The target is sarcosine oxidase subunit gamma from Rhodobacterales.

Target sequence: MRDDSRKWDAPPDDSQPLTGMGMTVARVWPTRQLLISAPDVLARMPGAGWPDVVTGAPYTLCLRRDRVLEVDGPAREEGWDGVQAVTDVSDAYAVFRIEGPQALALCRRGTEVSLARPSRSVARQMFGLSAFLYPWENEERFCLHVPRAHAQALWQMLAAHMGQMQRSA

Starting binder sequence: SSLREFFIEFYEEEGFDEEFARELFEEFEEELDAFDFEPGADVDDLSEADMEIFMQMIKDFLKYVKRLLENQ

In silico complex, binder last:
């Protein structure tokens, strides 16, 4: 049990990955996360949807018809520039990587909607939280972004589900 | 034609009967709603950008449906 005597809940311990059941869960720290909004943004920056495999850096994720997330891209001036609005959300989203042969099975525990069904957006409800989920580099590795305020809750839920999967094996 | 009618005709051209295409649309409609497309809107009123998005969604869903049927 975590020590609750502190004033504020600490973020997940990103120096200690969770390992077991053929998977590893670790917090990762993208160099930059930028929300880019415009009516025509998908025409210029199509962005990956589910389950497009994202490779390399930088990459772009489709969130909505008028909004994408650019990950590990160049610095951009925040605000409206006449074409698009840019918001630096690097510190607003915590990012987790779930990797290994059982990674998809862990992700499936977080949603009632089949992960076989495609979506133009990577945004979905995962583990009761608003999240972005997508495969990264290959089909056994996934990134999961959540609002930073929910990072501790997500970490605890992932650990609990991994424990349940171990006991059911 | 509406987005619904367009979808059904597209799937009929791919070889699905109308009743099955209508059942498929019920599932696809969840994706349309999540992405703020109106099923009853006229396809001809979509912007060029929105039409490209809609067509990609239709084609991606078709691949998914074909995979499901091949695994039966």
């Amino acid at each position: 049990m975590r020590d609750d005597s502190r004033k504020w809940d600490a973020p997940p311990d990103d120096s200690q990955p969770l390992t077991g059941m053929g998977m590893t869960v670790a917090r990762v720290w993208p160099t930059r996360q930028l929300l880019i909004s415009a009516p025509d943004v998908l025409a210029r920056m199509p962005g990956a949807g589910w389950p497009d495999v994202v490779t390399g850096a930088p990459y772009t994720l489709c969130l909505r018809r008028d909004r994408v997330l650019e990950v590990d891209g160049p610095a951009r001036e925040e605000g409206w520039d006449g074409v698009q609005a840019v918001t630096d959300v690097s510190d607003a989203y915590a990012v987790f990587r779930i990797e290994g042969p059982q990674a998809l099975a862990l992700c499936r525990r977080g949603t009632e909607v089949s992960l076989a069904r495609p979506s133009r957006s990577v945004a979905r409800q995962m583990f009761g939280l608003s999240a972005f989920l997508y495969p990264w580099e290959n089909e056994e590795r996934f990134c999961l972004h959540v609002p930073r305020a929910h990072a501790q809750a997500l970490w605890q839920m992932l650990a609990a589900h991994m424990g349940q999967m171990q006991r059911s094996a | 034609s509406s987005l619904r009618e367009f979808f059904i005709e597209f799937y009929e051209e791919e070889g699905f009967d109308e009743e099955f295409a209508r059942e498929l649309f019920e599932e696809f409609e969840e994706e349309l709603d999540a992405f703020d497309f109106e099923p009853g809107a006229d396809v001809d009123d979509l912007s060029e950008a929105d039409m490209e998005i809609f067509m990609q969604m239709i084609k991606d869903f078709l691949k998914y449906v074909k995979r499901l049927l091949e695994n039966q």

Every complex described here is a model, and every binding outcome is a prediction drawn from those models rather than a measurement.

## Variant 1: D50E and F61A

In the binder's third helix, D50 forms a salt bridge with target R65, and F61 grazes target R117 and P118. What do D50E and F61A do to affinity?

Prediction: They reduce it sharply. No reliable binding pose emerges. The longer acid may misplace its charge, or losing the ring may weaken the binder's core.

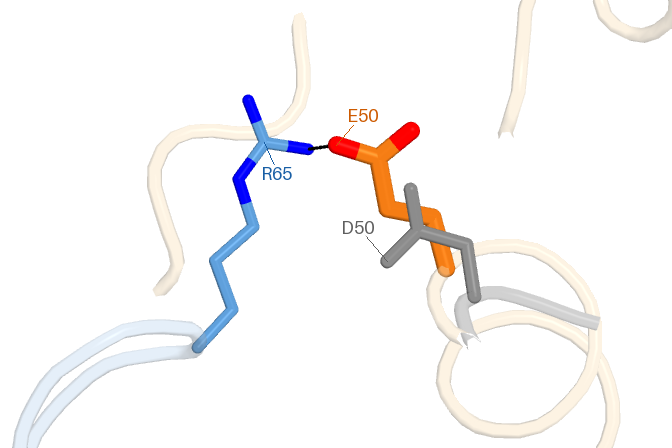
D50E near target R65, with the old side chain gray, the new one orange and target residues blue. Dashes in these pictures mark polar contacts in a single prediction; the description keeps to bonds found in a majority of the models.

## Variant 2: E31Y

Binder E31, in the second helix, hydrogen-bonds to target S119 and rests against it. Does the E31Y variant bind more tightly than the template, the best design so far?

Prediction: No, far less tightly. The model cannot place the binder with confidence. A bulky ring probably suits this polar spot poorly.

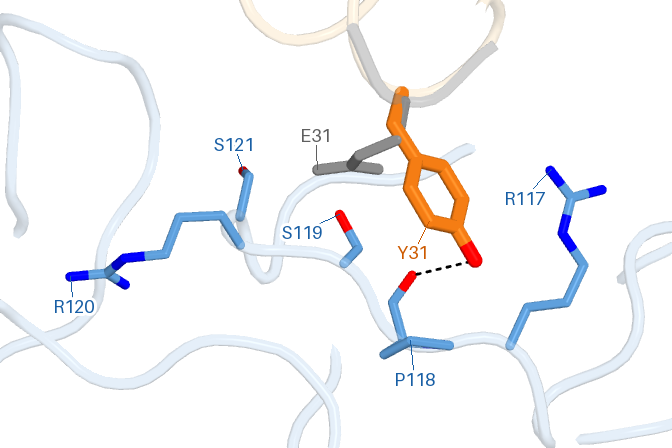
E31Y beside target residues R117 through S121.

## Variant 3: F35M and Q56E

Binder F35, in the second helix, lies against target L42, C62, R64, R65, R120 and S121. Q56, in the third, has no lasting target contact. Are F35M and Q56E tolerated without loss of affinity?

Prediction: Yes, and affinity even improves greatly. This variant becomes the template. M35 keeps those neighbors except L42 and makes a backbone-to-backbone hydrogen bond with R65. E56 forms a salt bridge with R120, and binder D36 now packs against R64. Flexible methionine may settle in better than a ring, but neither substitution is tested alone.

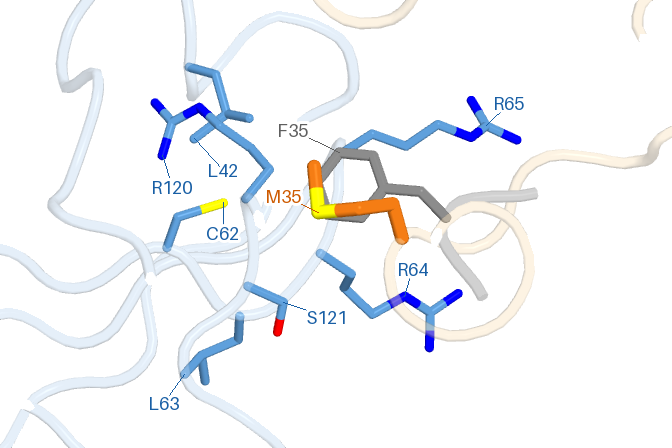
F35M among target L42, C62, L63, R64, R65, R120 and S121.

## Variant 4: D36G

Binder loop residue D36 packs and pairs with target R64, hydrogen-bonds to R65 through the backbone, and sits near the like charge of target D66. What does D36G do to affinity?

Prediction: It leaves it about the same, so the template stays. Only the backbone bond survives. Relief from D66 may offset the lost salt bridge.

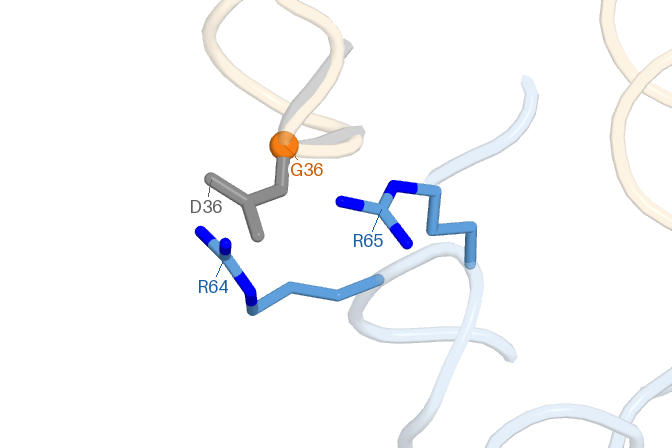
D36G beside target R64 and R65.

## Variant 5: E27W and F37V

Binder E27, in the second helix, packs against target R117 and forms a salt bridge with it. Loop residue F37 leans on target R65. Does the variant with E27W and F37V bind more tightly than the template?

Prediction: No, far less tightly. Both new residues only brush their arginines. The lost charge pair, the thinner packing or both could be responsible.

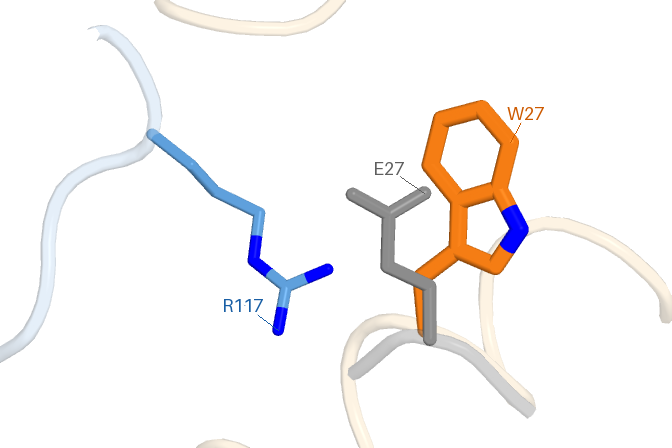
E27W beside target R117.

## Variant 6: E30W and F37W

Binder E30, in the second helix, also forms a salt bridge with target R117, while F37 rests on target R65. Are E30W and F37W tolerated without loss of affinity?

Prediction: No, much affinity is lost. The complex has no dependable pose. Tryptophan may be too large at either site.

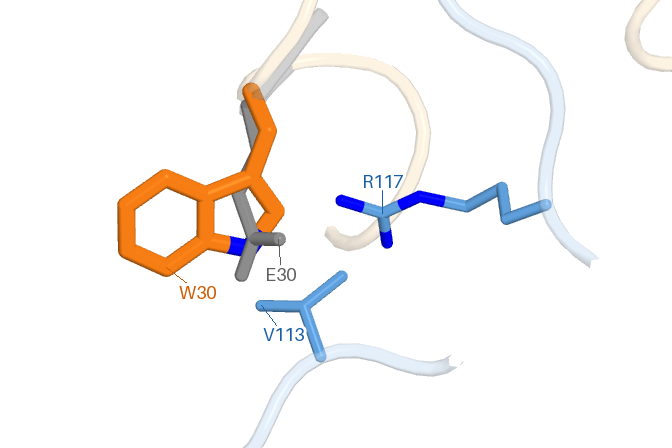
E30W, overlaid on the template's pose, near target V113 and R117.

## Variant 7: I53Y and E56R

In the binder's third helix, I53 packs against target L42 and R65, and E56 pairs with target R120. How do I53Y and E56R affect affinity?

Prediction: They reduce it greatly. No convincing pose is found. Tyrosine may crowd the space that isoleucine fills, and an arginine facing R120 may add strain.

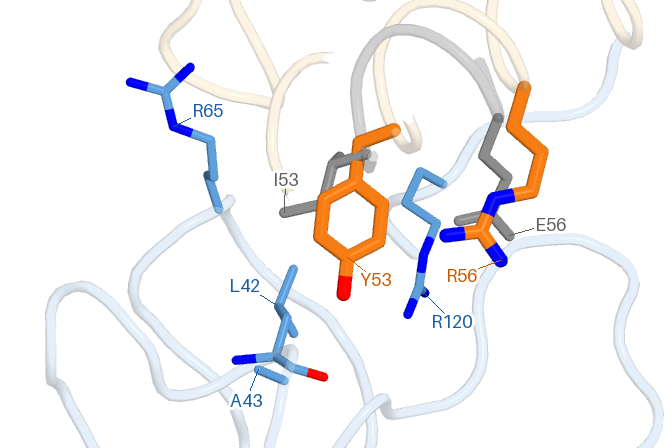
I53Y and E56R near target L42, A43, R65 and R120.

## Variant 8: E30Q and E56K

Binder E30 and E56 form salt bridges with target R117 and R120, respectively. Does the variant with E30Q and E56K bind more tightly than the template?

Prediction: No, about as tightly, and the template stays. Q30 hydrogen-bonds to R117 and packs against it, while K56 lies along R120. Neither salt bridge seems essential, perhaps because these contacts compensate. Positive charge at 56 is therefore unlikely to explain variant 7 alone.

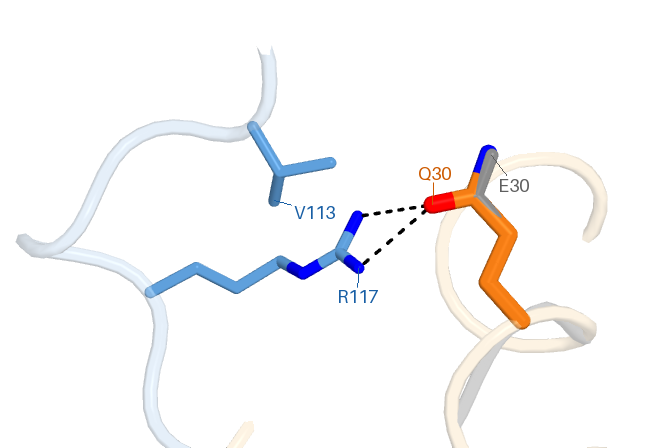
E30Q near target V113 and R117.

## Variant 9: M35W and D36R

Binder M35 nestles among target C62, R64, R65, R120 and S121, and D36 pairs with R64. Both hydrogen-bond to R65 through the backbone. Does affinity survive M35W and D36R?

Prediction: No, it falls steeply. The binder's placement becomes uncertain. Tryptophan may overfill the site, and the new arginine may be repelled by R64 and R65.

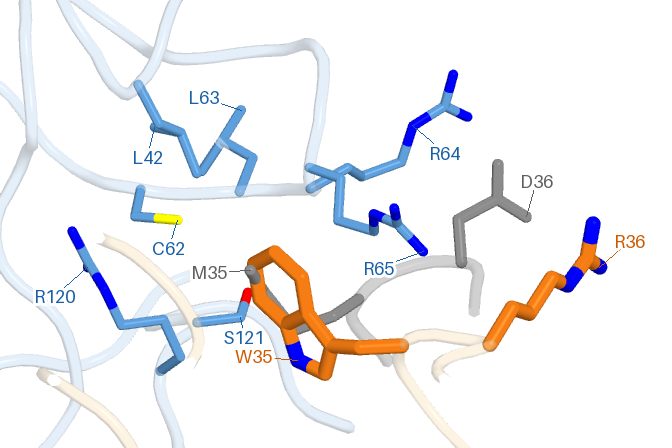
M35W and D36R near target L42, C62 through R65, R120 and S121.

## Variant 10: D60M

Binder D60, in the third helix, only skims target P118. What does D60M do to affinity?

Prediction: It raises it, and this variant becomes the template. M60 packs along target P118, S119 and R120, although binder F61 loses its packing against R117. A longer, nonpolar side chain probably covers this loop better than a short acid can.

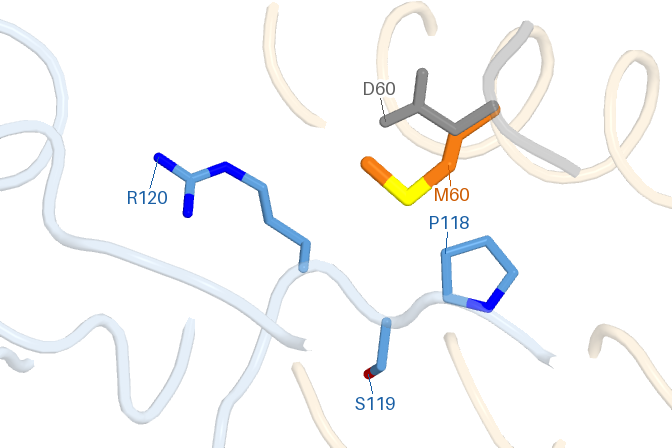
D60M beside target P118, S119 and R120.

## Variant 11: K63E

Binder K63, in the third helix, makes no persistent contact with the target. Does the K63E variant bind more tightly than the template?

Prediction: No, about as tightly, so the template is kept. E63 finds no steady partner either, which likely explains why reversing the charge matters so little.

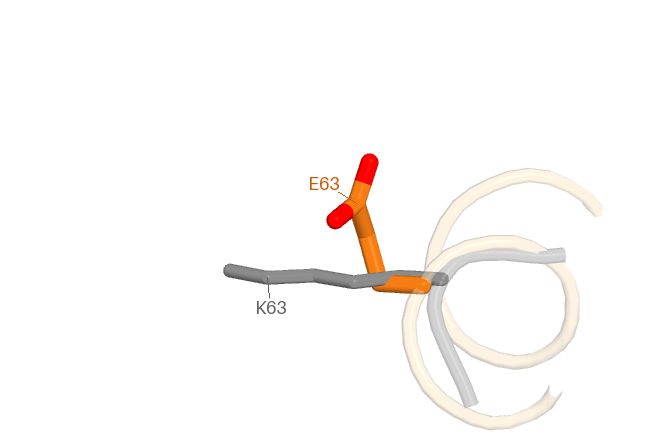
K63E, with no target residue close enough to be drawn.

## Variant 12: F61W and R67K

In the binder's third helix, F61 grazes target R117, and R67 has no stable target contact. Are F61W and R67K tolerated without loss of affinity?

Prediction: Yes, with affinity essentially unchanged. The template stays. W61 packs against R117, while K67 remains unengaged. Binder E27 trades its packing and salt bridge with R117 for a backbone hydrogen bond, so gains and losses may cancel.

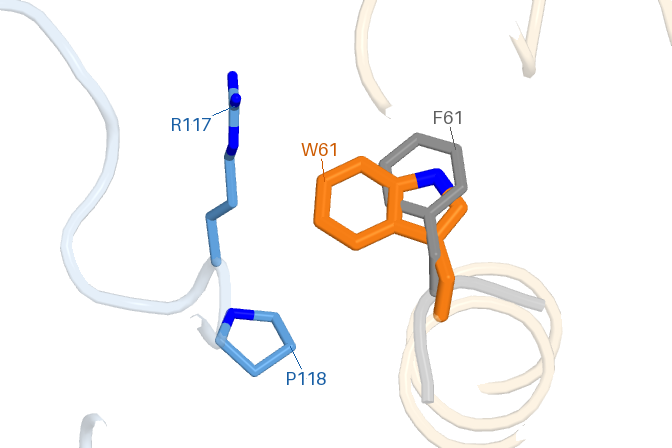
F61W beside target R117 and P118.

## Variant 13: E27D and M57F

Binder E27 packs and pairs with target R117, while M57, in the third helix, lightly touches target R120. What happens to affinity with E27D and M57F?

Prediction: It drops sharply. D27 keeps the salt bridge but loses the packing, and F57 packs against S119 and R120. These contacts do not readily explain so large a loss.

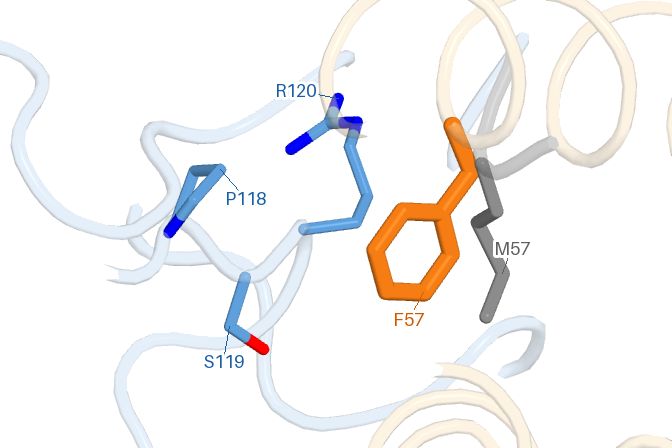
M57F beside target P118, S119 and R120.

## Variant 14: E30D and F61Y

Binder E30 forms a salt bridge with target R117, which binder F61 just brushes. Does the variant with E30D and F61Y bind more tightly than the template?

Prediction: No, about as tightly, and the template remains. Both contacts persist, and binder E56 adds packing against target R120. These conservative substitutions seem to preserve the local chemistry.

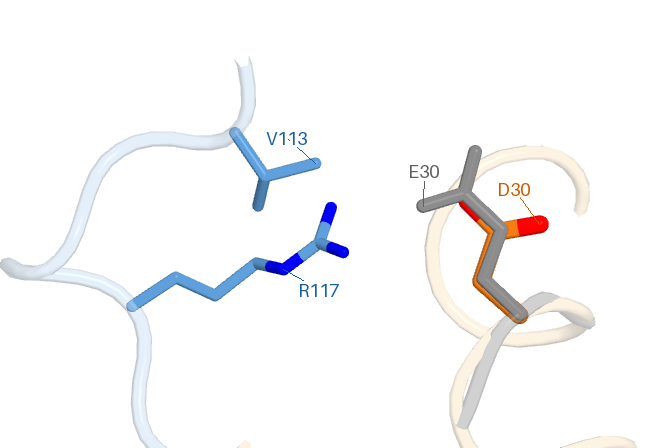
E30D near target V113 and R117.

## Variant 15: D36Y and I53Y

In this template, binder D36 packs against target R64, makes a salt bridge and a backbone hydrogen bond with R65, and lies near D66. Binder I53 rests on L42 and R65. Are D36Y and I53Y tolerated without loss of affinity?

Prediction: No, the loss is large. No trustworthy pose emerges. Sharing I53Y with variant 7 points to crowding at 53, though the accompanying substitutions could contribute.

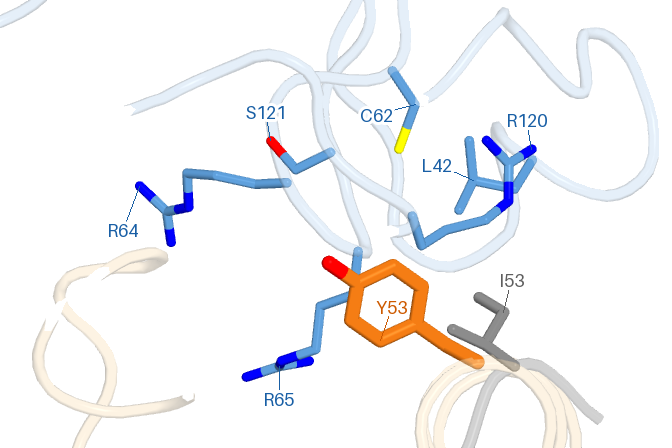
I53Y near target L42, C62, R64, R65, R120 and S121.

## Variant 16: F37L and F61Y

Binder F37 packs against target R65, and F61 skims target R117. What do F37L and F61Y do to affinity?

Prediction: They leave it about the same, and the template stays. L37 still packs against R65, and Y61 still skims R117. Position 37 apparently does not need a ring.

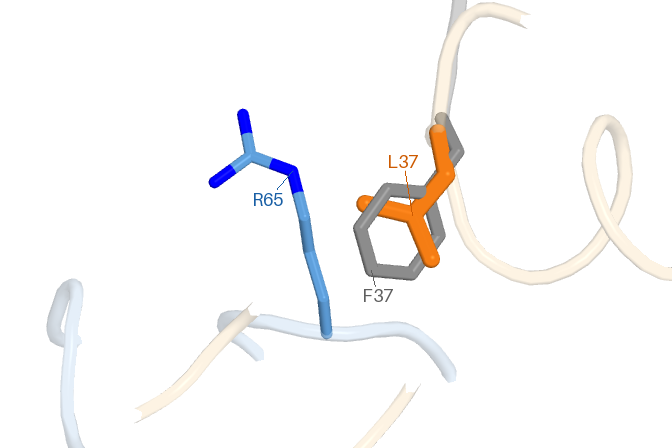
F37L beside target R65.

## The resulting design

The best design is variant 10, which carries F35M, Q56E and D60M. Its interface is modeled with confidence, and it is predicted to bind far more tightly than the starting binder.

Final binder sequence: SSLREFFIEFYEEEGFDEEFARELFEEFEEELDAMDFEPGADVDDLSEADMEIFMEMIKMFLKYVKRLLENQ

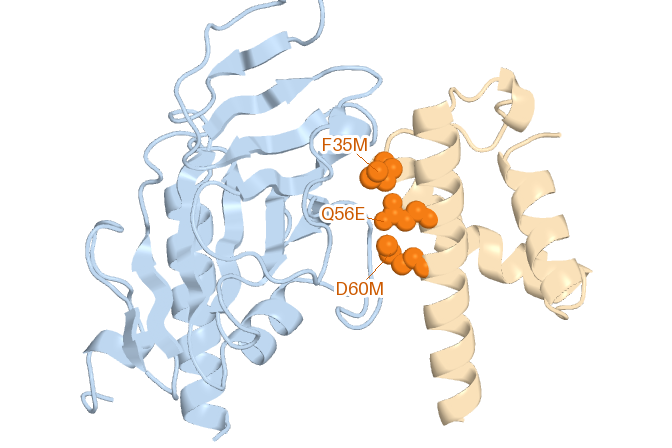
The final complex, with the target pale blue, the binder pale orange and side chains that differ from the start as orange spheres.

## What this target wants

The predictions favor a binder that meets the target's arginines with both acids and nonpolar packing. Methionine suits binder position 35, among target C62, R64, R65, R120 and S121. It also suits position 60, along target P118 to R120, the only gain traced to a single substitution.

Around target R65, the favored design has aspartate at binder position 50, isoleucine at 53 and phenylalanine or leucine at 37. Around target R117 and S119, it keeps glutamate at 27 and 31, with Y64 resting on target A116 to P118. Position 61 accepts any of the aromatic residues tried. Binder positions 30, 36 and 56 form salt bridges that appear individually dispensable, and 63 and 67 seem to matter little.

The predictions disfavor tyrosine at binder position 31. They also caution against new bulky side chains at 27, 30, 35, 36, 37, 53 and 57, and small ones at 37 and 61, although that evidence comes only from paired substitutions.